# Side-chain changes in an antibody Fv against a Caldalkalibacillus TrmB domain protein

The starting design is an antibody Fv whose heavy and light loops sit against helices and an adjoining loop of the target, a transcription regulator TrmB N-terminal domain-containing protein from Caldalkalibacillus. None of these antibodies has been made or assayed, so all structures and outcomes are predictions.

Target, possibly a single domain of the protein: MPCTQPESFLSSTEIRFYLQALLDQPLTETELSKQVQHPLFKVRSTVRELARLGYVQQEEHVSLTEKGLTYLRGAQETQDT

Starting design: VH: EVQLVQSGAEVKKPGASVKVSCKASGYTFLLYSMHWVRQAPGQGLEWMGRISPVSGSTNYAQKFQGRVTMTRDTSISTAYMELSRLRSDDTAVYYCARNFLEYWGQGTLVTVSS VL: QSVLTQPPSVSEAPRQRVTISCSGSSSNAGEIRFHWYQQLPGKAPKLLIYYNYFRFAGVSDRFSGSKSGTSASLAISGLQSEDEADYYCAAADSRTGEWVFGGGTKLTVL

Predicted structure:
Amino acid sequence: MPCTQPESFLSSTEIRFYLQALLDQPLTETELSKQVQHPLFKVRSTVRELARLGYVQQEEHVSLTEKGLTYLRGAQETQDT
Amino acid sequence: EVQLVQSGAEVKKPGASVKVSCKASGYTFLLYSMHWVRQAPGQGLEWMGRISPVSGSTNYAQKFQGRVTMTRDTSISTAYMELSRLRSDDTAVYYCARNFLEYWGQGTLVTVSS
Amino acid sequence: QSVLTQPPSVSEAPRQRVTISCSGSSSNAGEIRFHWYQQLPGKAPKLLIYYNYFRFAGVSDRFSGSKSGTSASLAISGLQSEDEADYYCAAADSRTGEWVFGGGTKLTVL
Repeated sequence: MPCTQPESFLSSTEIRFYLQALLDQPLTETELSKQVQHPLFKVRSTVRELARLGYVQQEEHVSLTEKGLTYLRGAQETQDT
Repeated sequence: EVQLVQSGAEVKKPGASVKVSCKASGYTFLLYSMHWVRQAPGQGLEWMGRISPVSGSTNYAQKFQGRVTMTRDTSISTAYMELSRLRSDDTAVYYCARNFLEYWGQGTLVTVSS
Repeated sequence: QSVLTQPPSVSEAPRQRVTISCSGSSSNAGEIRFHWYQQLPGKAPKLLIYYNYFRFAGVSDRFSGSKSGTSASLAISGLQSEDEADYYCAAADSRTGEWVFGGGTKLTVL
């Protein structure tokens, strides 16, 4: 069987928190830091991991991929609590 | 159930301002952006801007820059849109809508006439 | 500014299929994500399709969305008189975050 996405240091709750902040607009890392109220170094680390997981892409702005949107929808449907 | 309940219809003179409220219930207000969209009689939909409730950050359509102010009061789960220096072509129904515009308020008719 | 172009009207017979086009252009980097709304007379719009393809909860599977480059289409199969409405496409600019609506399409079921 193919494996699912490799394990991450991010919890599903933290993944959803960041992806939710990107739903209706892309954000720079600085804007995202303000939006989620986390220090920029944590935001950069988190975005790098989200990109590794394939949930976001980054040029000037961080934006959701279709995989990221699908994850967010799936997490809501199965609710991890 | 998600509900967005807006303030009542308003009649204004040119040059005045209007402030429309949108009270949210049935969900966690801080998690979802709030948009404002208007529709002049017999016309299409026009996006005005959005506000993030958690940060208060706003993004306004270029057409409304300098005339629109969007705010929120997180303690009562309410978003506000204020439009200043009204003119007759601002006569429209003003809607609030959440996130991907998947839930809409009932609309607030603002009539601007002399 | 971005512009989304829709035909002003389309018509088709009951039980047939109609498509409504939404043509945009993008000179900016990033992926365009289209959403589709139905507006019945005197009512607020309601979401049909979001992020190009996904049907919102409770929306009939007679509605479907597709995307090609900077253009999108809404398809409605098995047309019913209740489908007579105005239909709007919308997109958020992936760089600026500004939203724009198409001009709307009036669907008549003959």

Numbering is sequential along each chain and follows no antibody scheme. Heavy Ser33 and His35 hydrogen-bond to target Asp24, light Trp99 to its backbone, and heavy Arg50 to target Gln25. Heavy Phe100 rests against target Leu23, whose backbone bonds to light Tyr51. Light Tyr51 and Phe54 meet target Leu69, with Phe54 also reaching target Arg73. Light Arg33 bonds to the backbone of target Leu64, and light Glu31 lies near the similarly charged target Glu66.

Each design is made from, and compared with, the best one so far, called the reference.

## Design 1

Changing heavy Ser52 to Glu and heavy Leu101 to Met gives a design inferior by the score. Ser52, in CDR-H2, only grazes target Gln35, and Leu101, in CDR-H3, has no lasting contact. The variant cannot be placed reliably, so repulsion between the glutamate and target Asp24 is only a possibility.

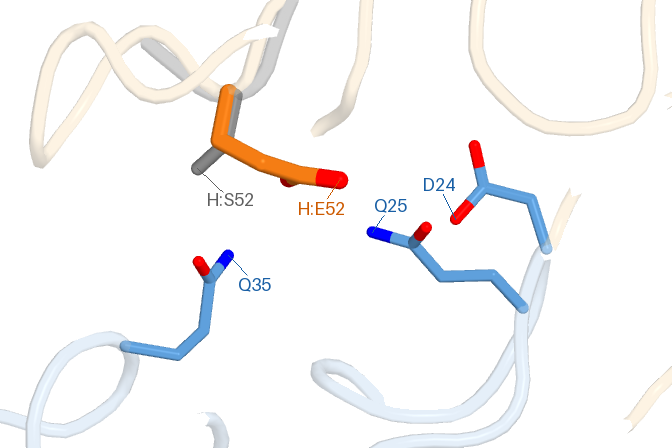
Heavy Ser52 to Glu is overlaid on the reference pose near target Asp24, Gln25 and Gln35, with the old side chain gray, the new one orange and target residues blue. Dashes in these pictures mark polar contacts in a single prediction; only those that persist from model to model count as bonds in the text.

## Design 2

Heavy Tyr32 to Trp is inferior by the score. This CDR-H1 tyrosine makes no consistent target contact, and the variant's pose is uncertain, so the contacts offer no explanation.

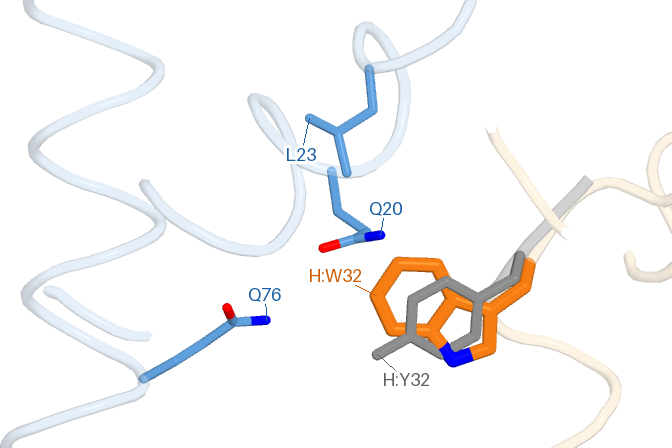
Heavy Tyr32 to Trp is overlaid on the reference pose near target Gln20, Leu23 and Gln76.

## Design 3

With light Arg33 to Tyr and light Asp93 to Tyr, the score is inferior. Arg33, in CDR-L1, lies against target Leu64 and bonds to its backbone, while Asp93, in CDR-L3, skims target Pro26. Tyrosine may not reproduce the arginine's bond, but there is no dependable pose to confirm this.

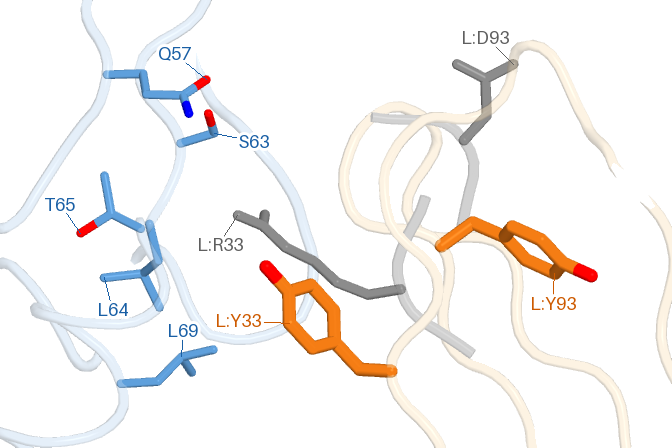
Light Arg33 to Tyr and Asp93 to Tyr appear with target Ser63, Leu64 and Leu69.

## Design 4

Heavy Tyr32 to Leu together with light Arg95 to Ala proves inferior by the score. Tyr32 has no stable partner, and Arg95, in CDR-L3, only brushes target Pro26 and His61. Such faint contacts, and an unresolved pose for the variant, leave the loss unexplained.

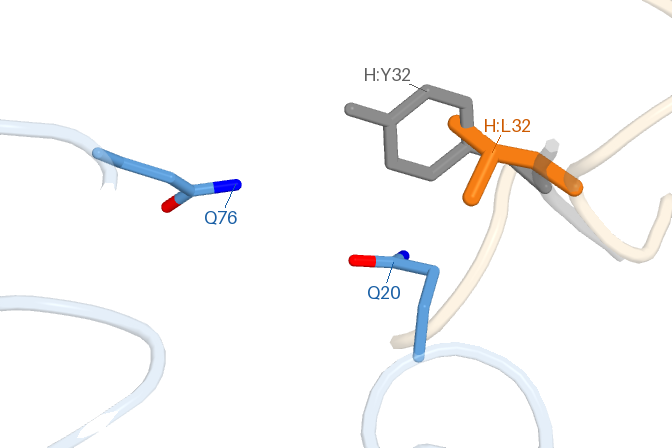
Heavy Tyr32 to Leu is overlaid on the reference pose beside target Gln20 and Gln76.

## Design 5

Changing heavy Ser55 to Asn and light Phe54 to Ile yields an inferior score, and the starting design remains the reference. Ser55, in CDR-H2, just reaches target Lys34, whereas Phe54, in CDR-L2, lies across target Leu69 and Arg73. A flat ring may cover that surface better than a branched chain, though the changes are not separated and the new pose is unreliable.

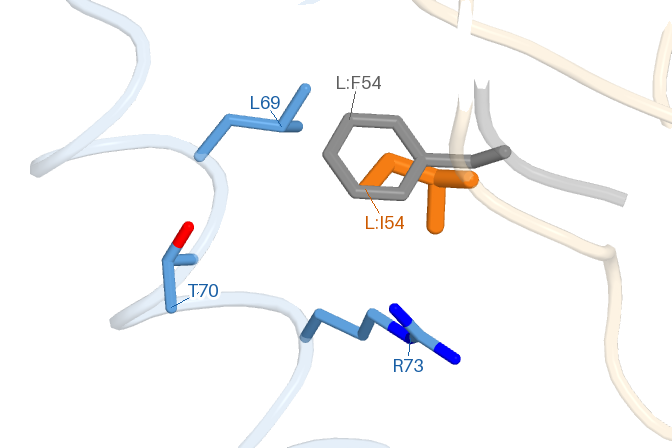
Light Phe54 to Ile is shown with target Leu69, Thr70 and Arg73.

## Design 6

Heavy Phe100 to Leu is far superior by the score and enters the reference. At this CDR-H3 position, phenylalanine contacts target Leu23, while leucine fits against both Leu23 and Asp24. Light Trp99 also gains packing against target Asp24. The smaller, more flexible side chain probably lets the loops settle closer while preserving the hydrophobic contact.

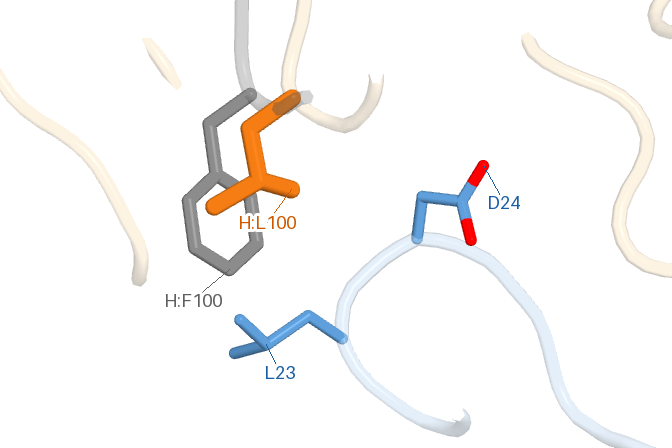
Heavy Phe100 to Leu is shown with target Leu23 and Asp24.

## Design 7

Heavy Leu31 to Asn leaves the score essentially level, so the reference stands. Both side chains, in CDR-H1, brush target Phe17 and Gln35. Asparagine also grazes target Gln20, to which heavy Tyr32 gains a hydrogen bond. An exposed bond may add little because it replaces bonds to water.

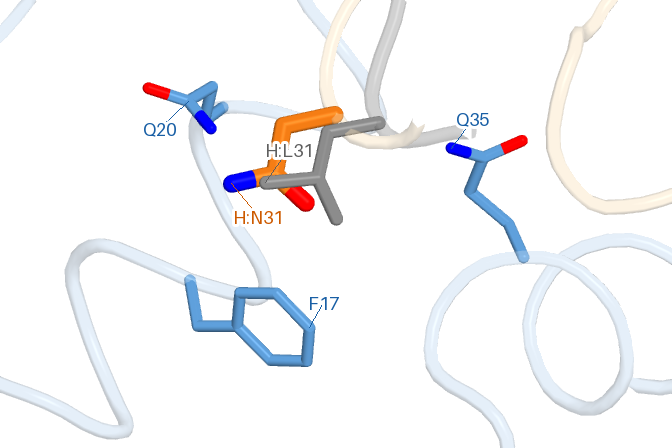
Heavy Leu31 to Asn appears with target Phe17, Gln20 and Gln35.

## Design 8

The combination of heavy Asn99 to Phe and light Phe54 to Val is far inferior by the score. Asn99, in CDR-H3, lightly touches target Gln20, Leu23 and Asp24, where a phenyl ring may not fit. Valine, meanwhile, removes the ring covering target Leu69 and Arg73. No trustworthy pose emerges, and either change could be responsible.

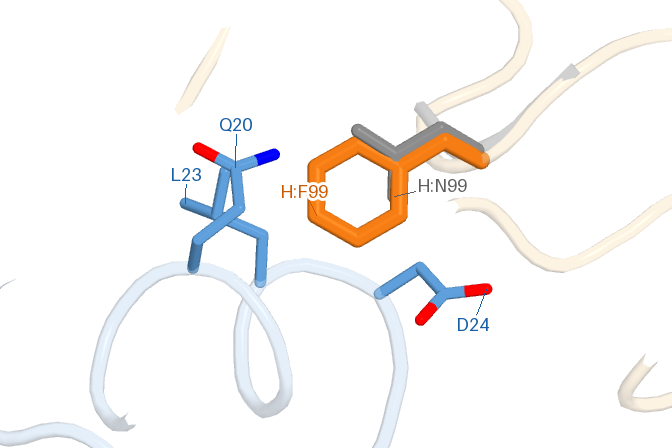
Heavy Asn99 to Phe is overlaid on the reference pose near target Gln20, Leu23 and Asp24.

## Design 9

Light Tyr51 to Leu is far inferior by the score. This CDR-L2 tyrosine bonds to the backbone of target Leu23 and nestles against Leu23 and Leu69. Leucine retains only the Leu69 contact, and new packing between light Tyr50 and target Arg73 does not compensate. The site appears to suit a ring that carries a hydrogen-bonding group at its tip.

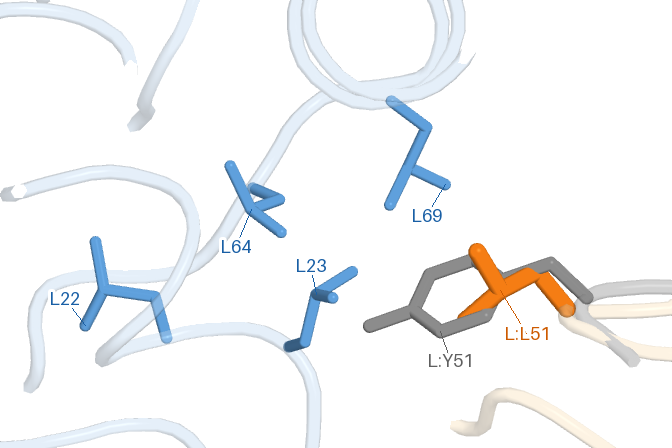
Light Tyr51 to Leu is shown with target Leu22, Leu23, Leu64 and Leu69.

## Design 10

A far inferior score follows from heavy Ser33 to Asp with light Gly97 to Glu. Ser33, in CDR-H1, hydrogen-bonds to target Asp24, so aspartate would set one negative charge against another. Gly97, in CDR-L3, skims target Gln25 and Pro26 and may have little room for a side chain. Both explanations are inferences, since the variant's placement is uncertain.

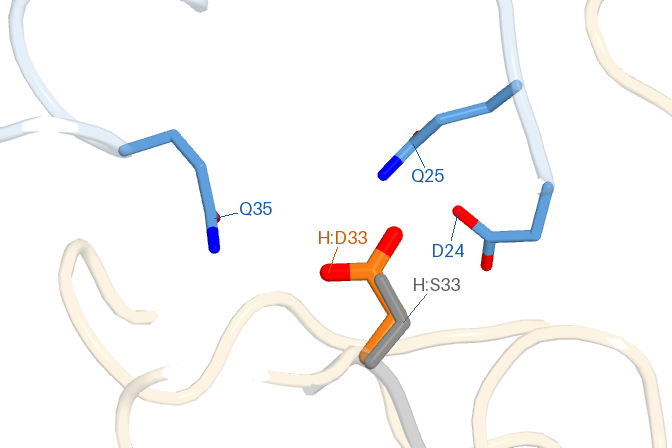
Heavy Ser33 to Asp is overlaid on the reference pose near target Asp24, Gln25 and Gln35.

## Design 11

Heavy Ser33 to Leu with light Arg33 to His is far inferior by the score. Leucine lacks the hydroxyl that bonds to target Asp24, and histidine may be too short to reach the backbone of target Leu64 as arginine does. The variant has no reliable pose, and the two effects cannot be separated.

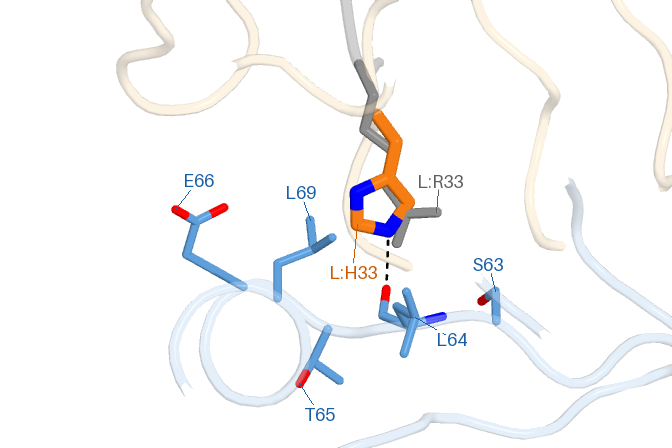
Light Arg33 to His appears with target Leu64, Glu66 and Leu69.

## Design 12

Changing heavy Ser52 to Arg and light Ala92 to Tyr makes the design superior by the score, and both changes are carried forward. Ser52 bonds to target Gln35 in the reference, whereas arginine forms a salt bridge with target Asp24 and bonds to and lies along Gln25. In CDR-L3, Ala92 scarcely reaches target Asp24, but tyrosine bonds to Gln25 and covers Gln25 and Pro26.

The pose shifts, and heavy Leu100 loses its packing against target Asp24. Fuller enclosure of the target loop plausibly outweighs this, although neither change can be credited alone.

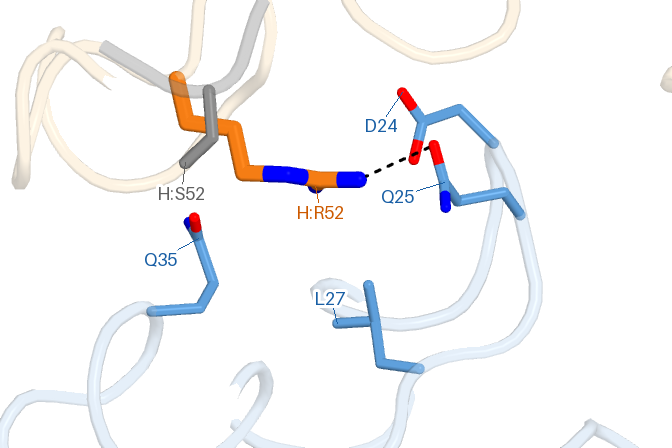
Heavy Ser52 to Arg is shown with target Asp24, Gln25, Leu27 and Gln35.

## Design 13

With heavy Ser33 to Asp and heavy Asn99 to Ala, the design is far inferior by the score. Ala99 sits against target Asp24, which asparagine only grazes, but Asp33 loses the serine's bond to it and merely brushes target Gln25. As the pose shifts, heavy His35 loses its bond and packing with target Asp24, and heavy Tyr32 its packing with target Gln20. Charge repulsion would fit both this result and design 10.

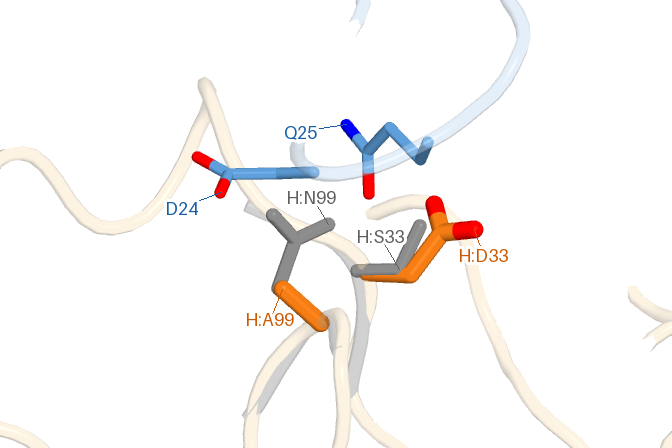
Heavy Asn99 to Ala and Ser33 to Asp appear near target Asp24 and Gln25, with the old binder overlaid on the new pose.

## Design 14

Heavy Leu31 to Trp combined with heavy Asn99 to Lys gives a far inferior score. Tryptophan keeps the leucine's contact with target Phe17. Lysine bonds to the backbone of target Gln20 and presses against Gln20, Leu23 and Asp24, while heavy Arg50 gains packing with target Gln25. These added contacts do not explain the loss, though burying a charge may be costly.

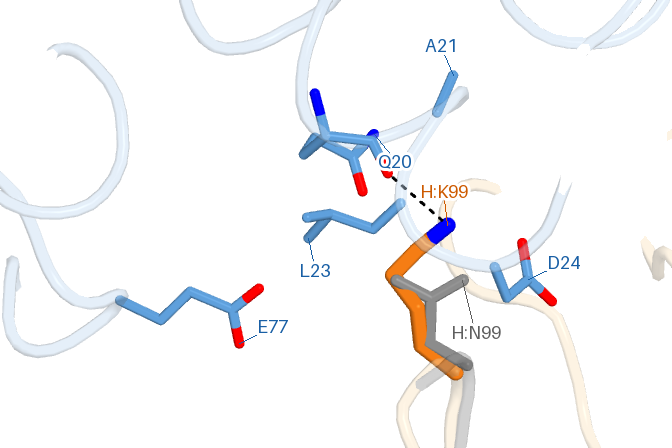
Heavy Asn99 to Lys is shown with target Gln20, Leu23 and Asp24.

## Design 15

Heavy Leu31 to Asn with light Tyr53 to His is superior by the score and becomes the reference. Heavy position 31 trades packing against target Phe17 for a bond from its own backbone to target Gln35, and the backbone of heavy Leu30 bonds there too. In CDR-L2, histidine hydrogen-bonds to target Glu66, which tyrosine only skims. The level result of design 7 hints that histidine matters, but the reference has since changed, so the credit remains shared.

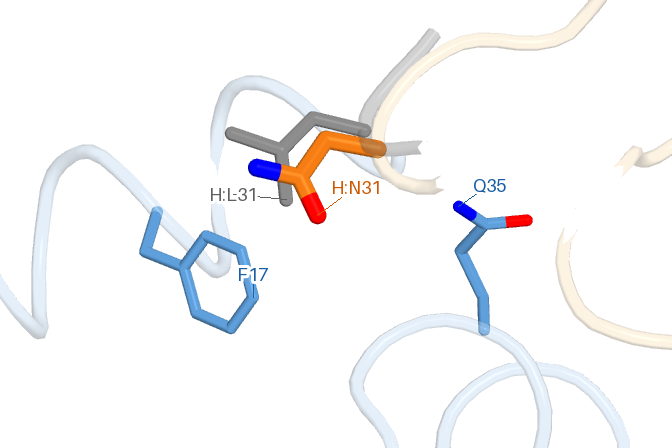
Heavy Leu31 to Asn appears with target Phe17 and Gln35.

## Design 16

After light Tyr50 to Gln and light Tyr51 to Phe, the score is far inferior. At framework position 50, glutamine turns a faint contact with target Arg73 into packing and a hydrogen bond. Phe51 still meets target Leu23 and Leu69 but cannot bond to the Leu23 backbone, and heavy Leu100 loses its packing with Leu23. Taken with design 9, this suggests that the Tyr51 hydroxyl is important.

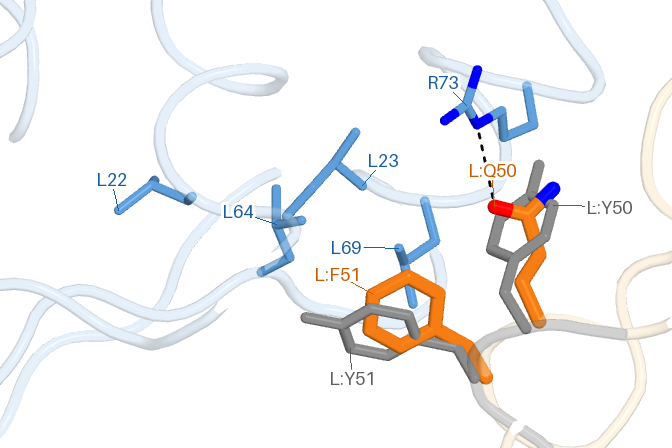
Light Tyr51 to Phe and Tyr50 to Gln are shown with target Leu23, Leu69 and Arg73.

## Design 17

Light Arg33 to Ile with light Tyr50 to Trp is inferior by the score. Arg33 by now only brushes target Leu64 and Leu69, and isoleucine makes no lasting contact. Tryptophan spreads over target Leu23, Leu69 and Arg73, where tyrosine just reaches Arg73. The contacts give no clear reason for the decline.

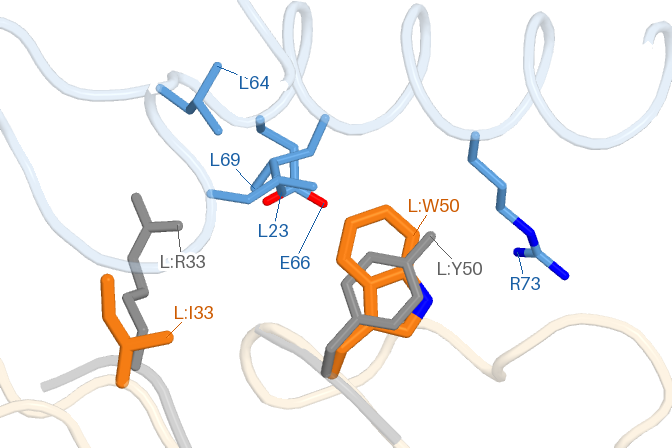
Light Tyr50 to Trp and Arg33 to Ile appear with target Leu23, Leu64, Leu69 and Arg73.

## Design 18

Changing heavy Arg52 to Tyr and light Tyr92 to Arg produces an inferior score. Tyr52 preserves the hydrogen bond to target Gln25, while Arg92 keeps the packing with target Gln25 and Pro26 but not the bond. Heavy Arg50 exchanges its Gln25 bond for a salt bridge and packing with target Asp24, and light Trp99 gains a bond to Asp24. Packing is lost between heavy His35 and target Asp24, and between light Tyr51 and target Leu23. The losses apparently outweigh the gains.

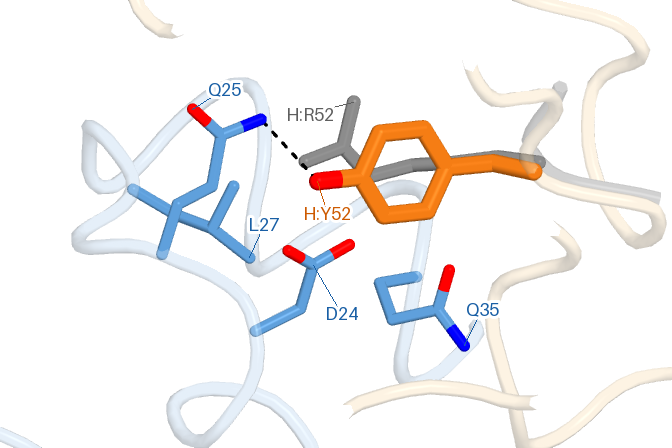
Heavy Arg52 to Tyr is shown with target Asp24, Gln25, Leu27 and Gln35.

## The final design and what the target favors

Design 15 is the best overall, far superior to the start by the score, and its interface is predicted with confidence. It carries heavy Leu31 to Asn, Ser52 to Arg and Phe100 to Leu, with light Tyr53 to His and Ala92 to Tyr.

Final design: VH: EVQLVQSGAEVKKPGASVKVSCKASGYTFLNYSMHWVRQAPGQGLEWMGRIRPVSGSTNYAQKFQGRVTMTRDTSISTAYMELSRLRSDDTAVYYCARNLLEYWGQGTLVTVSS VL: QSVLTQPPSVSEAPRQRVTISCSGSSSNAGEIRFHWYQQLPGKAPKLLIYYNHFRFAGVSDRFSGSKSGTSASLAISGLQSEDEADYYCAAYDSRTGEWVFGGGTKLTVL

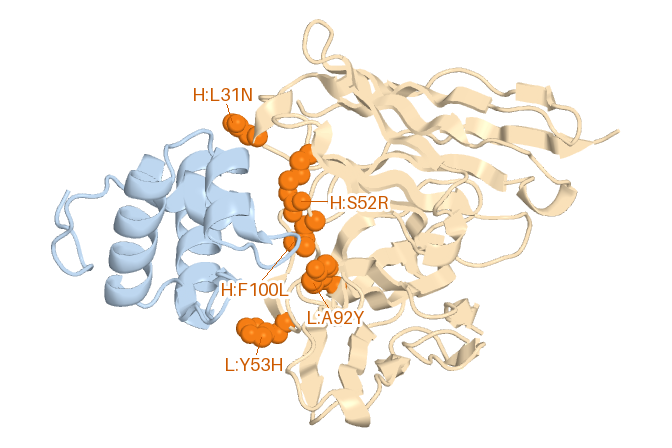
The final complex shows the target in pale blue and the binder in pale orange, with side chains that differ from the start as orange spheres.

The predictions favor hydrogen-bond donors around the target loop. Small heavy Ser33, heavy His35 and light Trp99 engage target Asp24, while the longer heavy Arg50, heavy Arg52 and light Tyr92 reach target Gln25, with the tyrosine ring also covering Pro26. Beside target Leu23, they favor leucine over phenylalanine at heavy 100, and tyrosine at light 51 for both its ring and its hydroxyl.

Along the target helices, the favored design places aromatic light Phe54 over Leu69, Thr70 and Arg73, with light His53 bonding to Glu66 and the light Arg55 backbone to Arg73. The backbones of heavy Leu30 and Asn31 bond to target Gln35, and heavy Val54 rests against target Gln35 and Gln37.

The predictions disfavor removing light Tyr51 or enlarging heavy Tyr32. On the evidence of paired changes only, they also disfavor acidic residues near target Asp24, bulky residues at heavy 33 or 99, and replacement of light Arg33 or Phe54. Extra contacts alone do not ensure stronger predicted binding, and the favored designs add them while keeping the hydrogen bonds to target Asp24 and the Leu23 backbone.